Q: What is the target?

A: It is UPF0102 protein AUK05_03195 from Candidatus Shapirobacteria, or possibly one domain of it.

Q: The binder is a nanobody, and I have both sequences.

Target: MRIKEENFNKGRYGEKMALEYLLKKGYELIDQNYSIKIPFKGEIDLIMRDKDRLVFVEVKYKYNDRLGVPEEMIDKRKISKIKRVAEIYIVLNKPTEEKFRIDAVCILGDQIKHYQNLY

Starting nanobody: QVQLVESGGGLVQAGGSLRLSCAASGFTFPNAIMRWYRQAPGKEREWVAAIIPSIDSTYYADSVKGRFTISRDNAKNTVYLQMNSLKPEDTAVYYCNVLVLRPGEEGYEYWGQGTQVTVSA

In silico complex, binder last:
């Protein structure tokens, strides 16, 4: 009747799957779970490099397929918030990349779909 | 196309003030990060200040905190750098920089041509 919460942490499982998927595609990991509290609370699941691009990645994990198509799982308000956190990251960390992108990795059960350039 | 034109540089005595302007065109101003950089002779370009309009936040290098103020006027598509209590070490070419992130496109960085600021002892 009881399921250990550690064994059912779907968020961290999804982030691990997304990271492994992107590494296999040749991306490089810059940071994980970047968060800010000022001027507002926000976070970015993965920050990756794809060649000359800095890529800010939102990870969406869904256990089953009852929720429709993957694009419908992408909340425009969440993407806009990720953009604002990314802008703060850029100002504070002064990355050398001159190109920037916001992506989503959507995981539905065992299927992974990577949506680029969502902003 | 994005264009940035700096103005307001010049020669000023130590302790004085200057106001730099960067007139911008070719993008939607409220969705850009706007920054000032400077480059002194024989040195690498260094970041000075930034403004993020989407969250109405400003940021400054330690060397200019309390003396410089970045601001913007959305209606005029212009960003400003008010420089007070100027010191000889502030002598540099000052560059306006903008990062534009349009929906559906990758973010991209643009530079102005620069304006000279010279602070005499």
């Amino acid at each position: 009747m009881r399921i250990k919460e550690e064994n059912f942490n779907k968020g961290r499982y999804g982030e691990k799957m997304a990271l492994e998927y992107l590494l296999k595609k040749g991306y490089e990991l810059i940071d994980q779970n970047y968060s800010i509290k000022i001027p507002f609370k926000g976070e970015i699941d993965l920050i990756m490099r794809d060649k000359d691009r800095l890529v800010f990645v939102e990870v969406k994990y869904k256990y089953n397929d009852r929720l429709g198509v993957p694009e419908e799982m992408i909340d425009k308000r969440k993407i806009s918030k990720i953009k604002r956190v990314a802008e703060i990251y850029i100002v504070l960390n002064k990355p050398t990349e001159e190109k920037f992108r916001i992506d989503a990795v959507c995981i539905l059960g065992d299927q992974i779909k990577h949506y680029q350039n969502l902003y | 196309q994005v264009q940035l034109v700096e103005s307001g540089g010049g020669l000023v005595q130590a302790g004085g003030s200057l106001r730099l302007s960067c007139a911008a065109s070719g993008f939607t101003f409220p969705n850009a990060i706007m920054r000032w950089y400077r480059q002194a002779p024989g040195k690498e370009r260094e970041w000075v200040a930034a403004i993020i309009p989407s969250i109405d936040s400003t940021y400054y290098a330690d060397s200019v905190k309390g003396r410089f103020t970045i601001s913007r006027d959305n209606a005029k598509n212009t960003v400003y750098l008010q420089m007070n209590s100027l010191k000889p070490e502030d002598t540099a070419v000052y560059y306006c920089n903008v990062l534009v992130l349009r929906p559906g496109e990758e973010g991209y960085e643009y530079w102005g041509q620069g304006t000279q600021v010279t602070v005499s002892a």

Numbering sequentially along each chain, where is the site?

A: The nanobody's CDR1 and CDR2 loops sit against a target helix carrying Glu87, Ile88, Ile90 and Val91. CDR3 reaches the target's Arg53, Lys99, Phe100 and Tyr119. All structures and outcomes here come from prediction, not measurement, and real binding may differ.

Q: With the starting design as the reference, is binding worse or better with N31S+A32V+E106P+E109D?

A: Worse, as predicted. The model cannot place this candidate reliably. Of the four binder residues, only Glu106 in CDR3 has a firm contact in the reference, a salt bridge to target Arg53. Proline cannot form that bridge, though the other mutations may share the blame.

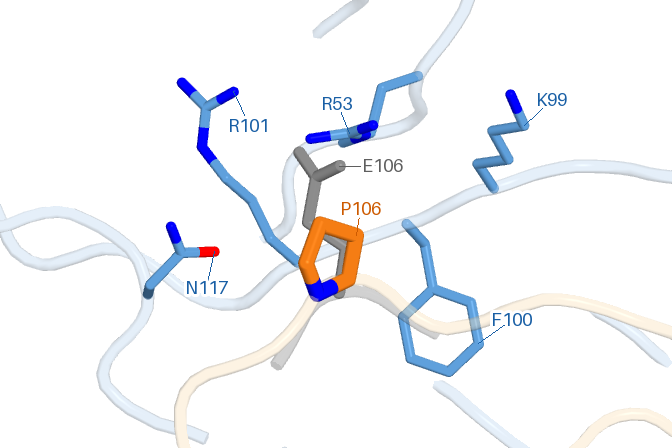
E106P near target Arg53, Lys99 and Phe100, with the old side chain gray, the new one orange and target residues blue. Dashes in these pictures mark polar contacts in a single prediction; the discussion ignores those that don't recur across predictions.

Q: Does A50M+Y59V+L101D+E105H compromise recognition of the target?

A: Yes, predicted recognition suffers badly, and no dependable pose emerges. In the reference, binder Ala50 and Tyr59 both rest on target Val91, and binder Leu101 lies against target Lys83. Methionine may crowd the first contact while valine falls short of the second.

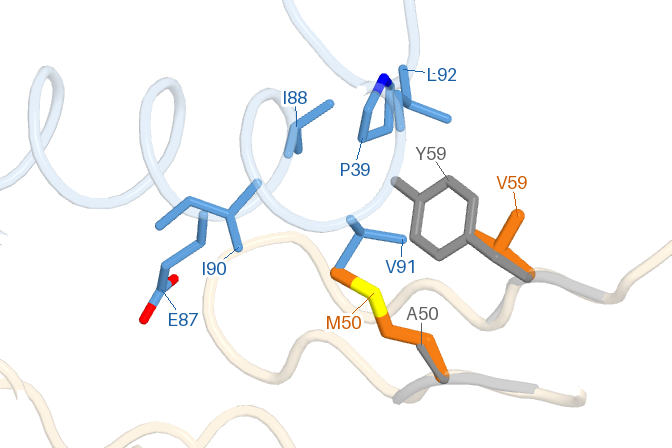
Y59V and A50M laid onto the reference pose, near target Ile88, Val91 and Leu92.

Q: Would G104S be a step backward for this binder?

A: Yes, predicted binding worsens and the pose becomes uncertain. The backbone of binder Gly104 hydrogen-bonds to target Asn117 and Tyr119. Glycine can adopt backbone angles that other residues find costly, which CDR3 may need here.

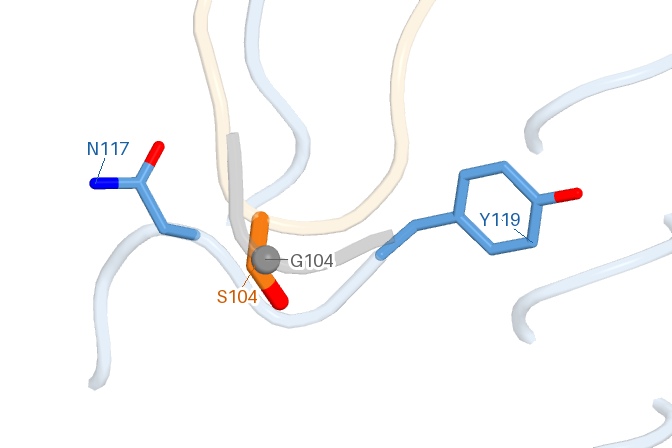
G104S beside target Asn117 and Tyr119.

Q: If we make R35W, do we lose affinity?

A: Yes, predicted affinity falls sharply, with no reliable placement. Binder Arg35 only grazes target Ile90, so lost contacts explain little. A rigid indole may simply not fit there.

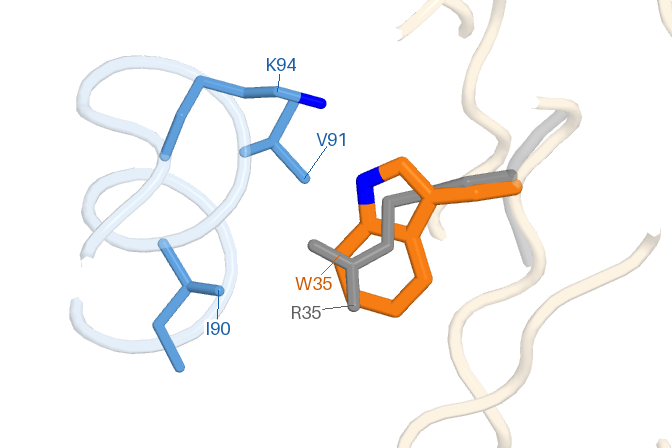
R35W near target Ile90, Val91 and Lys94.

Q: Does S54K+Y59D+R102M+E106T make this a better binder?

A: No, a worse one by prediction, and its pose is unresolved. It removes the binder side chains behind three contacts: Ser54's hydrogen bond to target Glu87, Tyr59's packing on target Val91 and Leu92, and Glu106's bridge to target Arg53. Their costs cannot be separated.

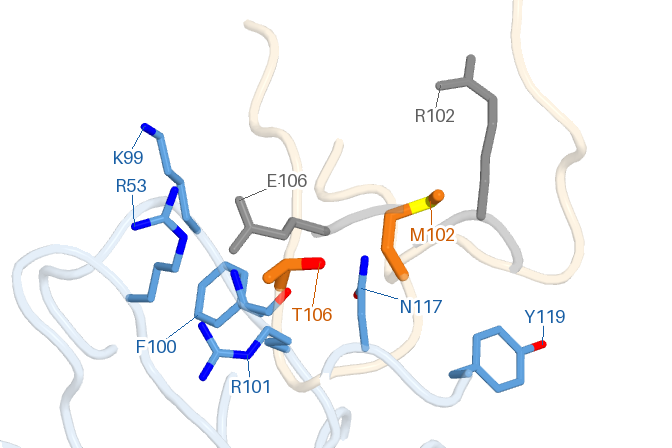
E106T and R102M laid onto the reference pose, near target Arg53, Asn117 and Tyr119.

Q: Is binding worse or better with S57F+L99A+E105R+G107T?

A: Much worse in the model, which finds no convincing complex. Binder Leu99 covers target Ile90 and Phe100, a hydrophobic patch alanine would probably leave exposed. Branched threonine might also disturb the backbone bond from binder Gly107 to that phenylalanine.

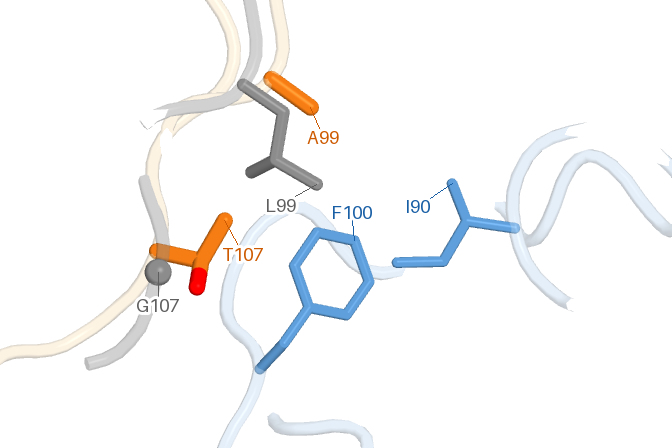
G107T and L99A near target Ile90 and Phe100.

Q: Does I52V+I55F+S57V+E106R compromise recognition?

A: Yes, severely, the prediction says, and it offers no trustworthy pose. Binder Ile52 and Ile55 both pack on target Ile88, and both are reshaped. Arginine at binder position 106 would also face target Arg53, possibly turning attraction into repulsion.

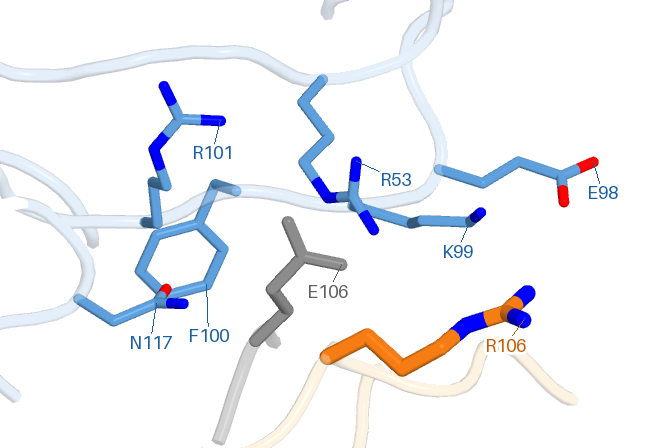
E106R near target Arg53, Lys99 and Arg101.

Q: Would I33V+I52L+S54R+E109I be a step backward?

A: No, more like standing still in predicted binding, so the reference stays. Binder Val33 loses target Ile90 and Val91, and binder Leu52 trades target Glu87 and Val91 for Pro39. The new Arg54 gives up a hydrogen bond and approaches the like-charged target Arg84. Binder Ile109 may compensate, packing on target Glu98 and Phe100 and bonding to the Glu98 backbone.

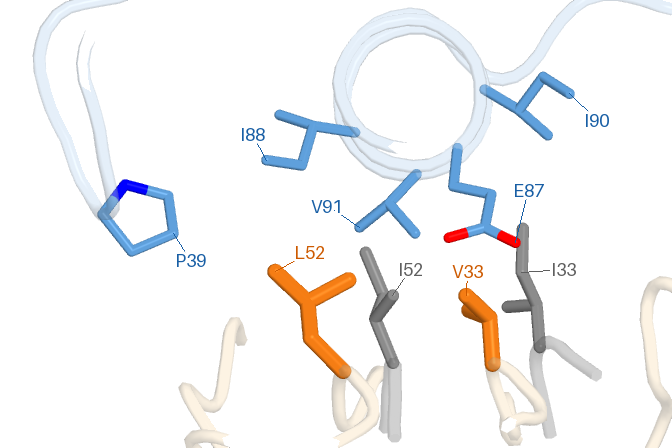
I52L and I33V near target Pro39, Glu87, Ile88 and Val91.

Q: If we make I33E, do we lose affinity?

A: Yes, a great deal is predicted to go, along with any clear pose. Binder Ile33 in CDR1 sits on target Glu87, Ile90 and Val91. Glutamate would put negative charge beside an acid and two hydrophobic side chains, a likely mismatch.

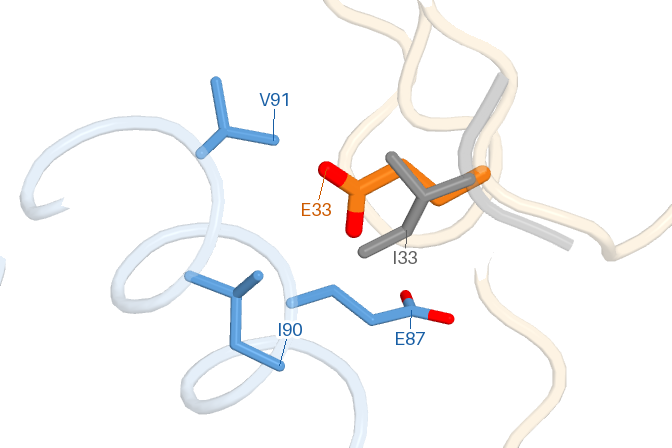
I33E laid onto the reference pose, near target Glu87, Ile90 and Val91.

Q: Does I33L+L101Y+G107H+E109S make this a better binder?

A: Yes, a far better one by prediction, and it becomes the reference. Where binder Leu101 reached only target Lys83, Tyr101 also packs on Glu87, Phe100 and Tyr119 and hydrogen-bonds to Glu87. Binder His107 keeps the backbone bond to target Phe100 and adds packing on it and Tyr119. Binder Ser109 pairs with the backbone of target Glu98, and binder Trp111 gains a hydrogen bond to that residue.

Q: Which mutation deserves the credit?

A: None is isolated. The broader CDR3 contact plausibly outweighs the losses: binder Leu33 keeps only target Val91, binder Leu99 leaves target Ile90, and binder Pro103 eases off target Tyr119.

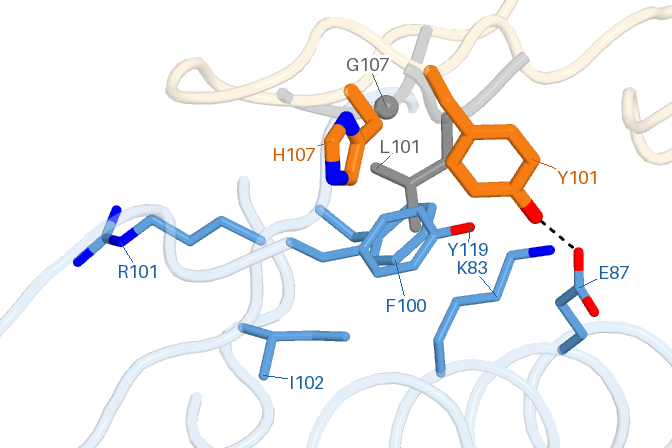
L101Y and G107H near target Lys83, Glu87, Phe100 and Tyr119.

Q: On this reference, is binding worse or better with G104S?

A: Predicted binding is worse. Binder Gly104's backbone bond to target Tyr119 disappears, and serine merely brushes Asn117 and Tyr119. Binder Ser109 gains a hydrogen bond to target Glu98, apparently too little to compensate. Both backgrounds suggest this loop prefers glycine.

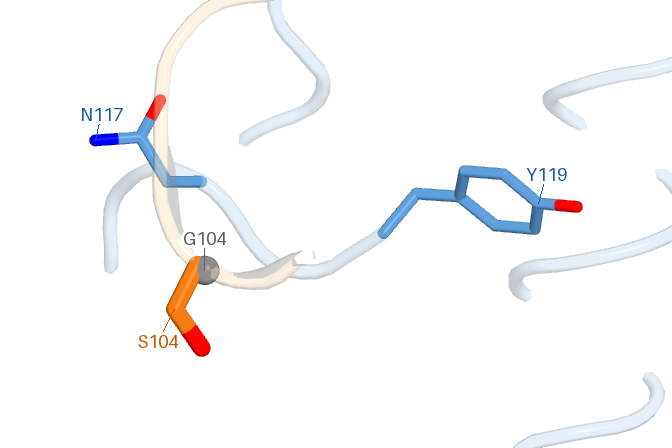
G104S next to target Asn117 and Tyr119.

Q: Does L33Q+I52W+Y101M+H107W compromise recognition?

A: Yes, heavily in the prediction, which settles on no pose. Methionine cannot supply binder Tyr101's hydrogen bond to target Glu87, and glutamine brings polarity to target Val91. The two tryptophans may also overfill spaces that the binder's Ile52 and His107 occupy.

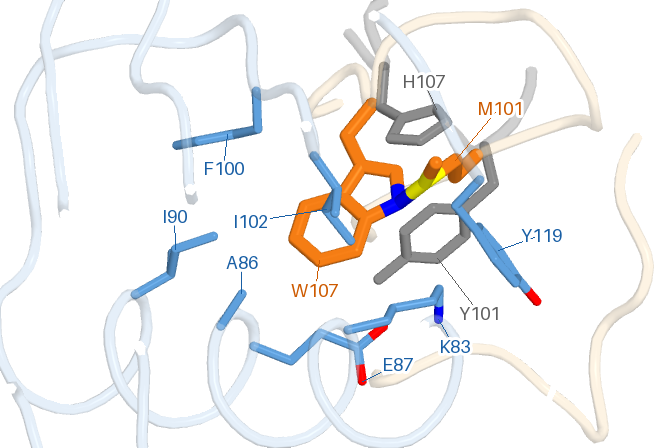
H107W and Y101M near target Glu87, Phe100 and Tyr119.

Q: Would I52R be a step backward?

A: Yes, a large one in predicted binding. Binder Arg52 forms a salt bridge with target Glu87 but loses isoleucine's contact with Val91. Its CDR2 neighbors suffer too: Ser54 loses target Arg84 and its hydrogen bond to Glu87, and Ile55 loses target Phe40. A new charge pair apparently cannot pay for that disrupted fit.

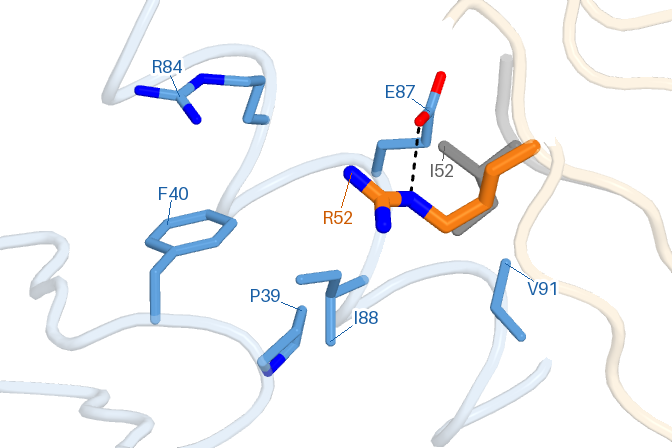
I52R near target Phe40, Arg84, Glu87, Ile88 and Val91.

Q: If we make N31Y+R35L+Y59L+Y101F, do we lose affinity?

A: Yes, computed affinity drops steeply. Binder Phe101 keeps most of tyrosine's packing but has no hydroxyl for target Glu87. Binder Leu35 gains target Val91, but the new Tyr31 and Leu59 make no lasting contact, and the binder's Ile52 and Ile55 both lose target Ile88. Weaker CDR2 packing could matter as much as the missing hydroxyl.

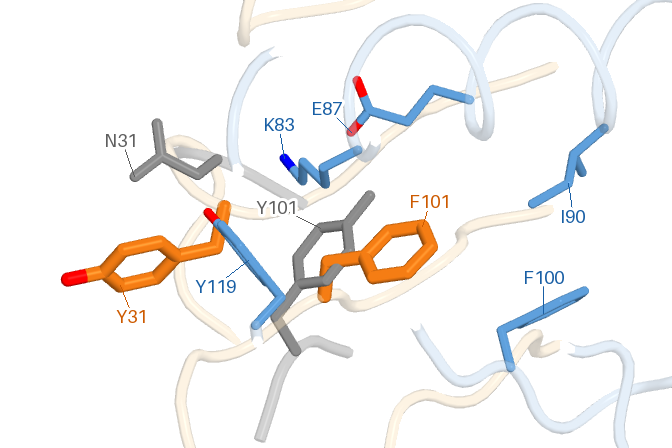
Y101F and N31Y near target Lys83, Glu87 and Tyr119.

Q: Does Y108E make this a better binder?

A: Yes, predicted binding improves, and this candidate becomes the reference. Binder Glu108 in CDR3 packs on target Lys99 as tyrosine did, and binder Ser109 gains a hydrogen bond to target Glu98. An acid may suit the nearby lysine, but no salt bridge appears, so the contacts explain the gain only partly.

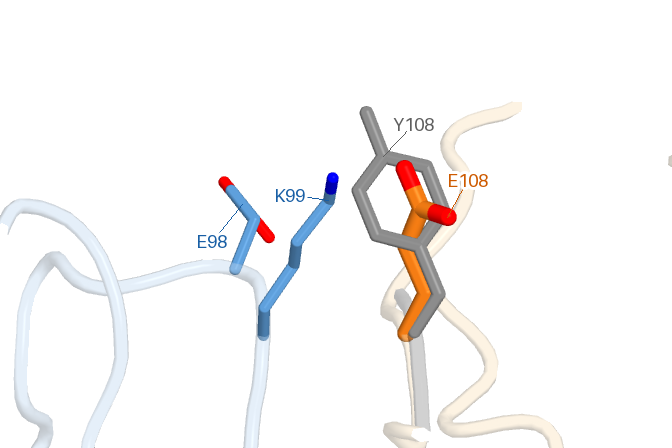
Y108E beside target Glu98 and Lys99.

Q: Is binding worse or better with L33I+Y101L+E106P+H107S?

A: Far worse, as modelled. Binder Ile33 regains target Glu87, but binder Leu101 loses the hydrogen bond to it and the packing on Lys83 and Tyr119. Binder Pro106 forfeits the reference's salt bridges to target Arg53 and Arg101. The binder's Ser107 and Ser109 lose their backbone pairing with target Phe100 and Glu98, suggesting that CDR3 slips out of register.

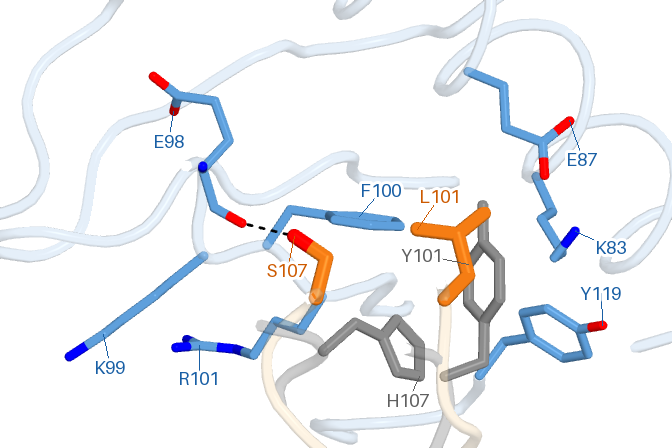
Y101L and H107S near target Glu87, Glu98, Phe100 and Tyr119.

Q: Does L33I+Y101L+E106A+S109D compromise recognition?

A: Yes, predicted recognition is greatly weakened, and the pose is uncertain. The binder again gives up Tyr101's hydroxyl and Glu106's charge. Aspartate at binder position 109 could also repel target Glu98, which serine hydrogen-bonds to.

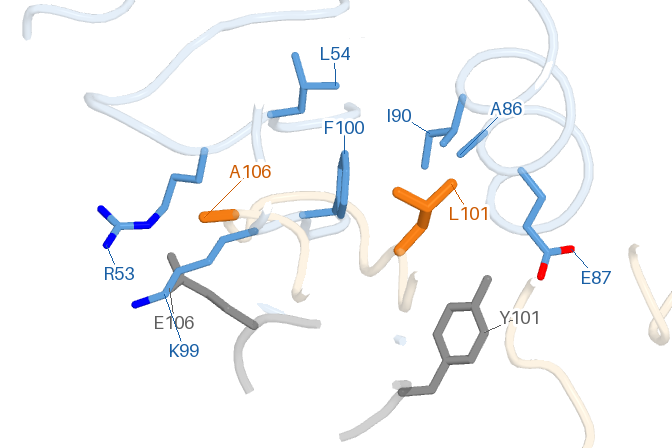
Y101L and E106A laid onto the reference pose, near target Arg53, Glu87 and Phe100.

Q: Would I52T+P103S+G104R+E108D be a step backward?

A: Yes, predicted binding worsens greatly, with no credible placement. Threonine makes binder position 52 more polar against target Ile88 and Val91. Replacing the binder's Pro103 and Gly104 may reshape the loop at target Tyr119, and the shorter Asp108 may reach target Lys99 less well. No single cause is established.

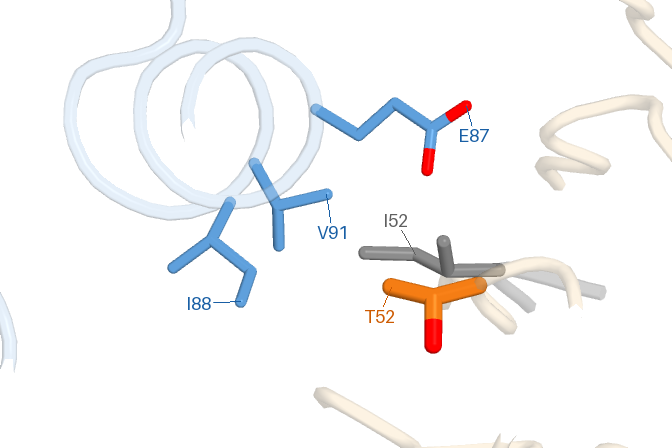
I52T near target Glu87, Ile88 and Val91.

Q: Which design is best overall?

A: The one carrying I33L+L101Y+G107H+Y108E+E109S. It is predicted to bind far better than the start, with a confidently modelled interface.

Final nanobody: QVQLVESGGGLVQAGGSLRLSCAASGFTFPNALMRWYRQAPGKEREWVAAIIPSIDSTYYADSVKGRFTISRDNAKNTVYLQMNSLKPEDTAVYYCNVLVYRPGEEHESYWGQGTQVTVSA

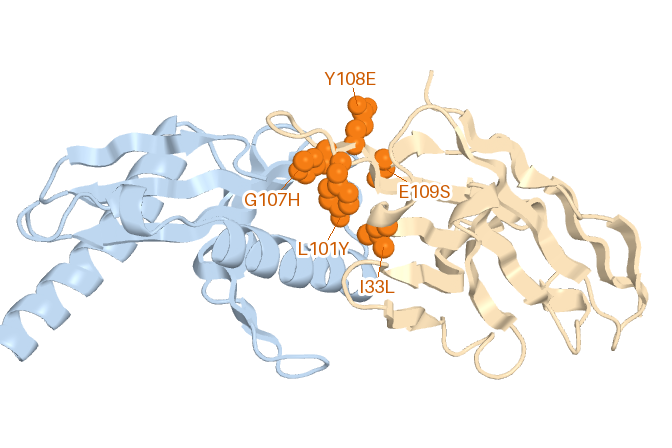
The whole final complex, with the target pale blue, the binder pale orange and side chains that differ from the start as orange spheres.

Q: What does this target want from a binder?

A: The predictions favor hydrophobic cover for the target helix around Ile88, Val91 and Leu92, supplied by the binder's Leu33, Ala50, Ile52, Ile55 and Tyr59. Target Glu87 takes hydrogen bonds from the binder's Ser54 and Tyr101.

In CDR3, they favor aromatic rings at binder positions 101 and 107 against target Tyr119, and backbone bonds from binder positions 104, 107 and 109 to target Tyr119, Phe100 and Glu98. The best design keeps glycine at 104, with glutamate at 106 for target Arg53 and Arg101, and at 108 beside target Lys99. Much of this rests on grouped mutations. The single mutations argue most clearly against glutamate at binder position 33, tryptophan at 35, arginine at 52 and serine at 104.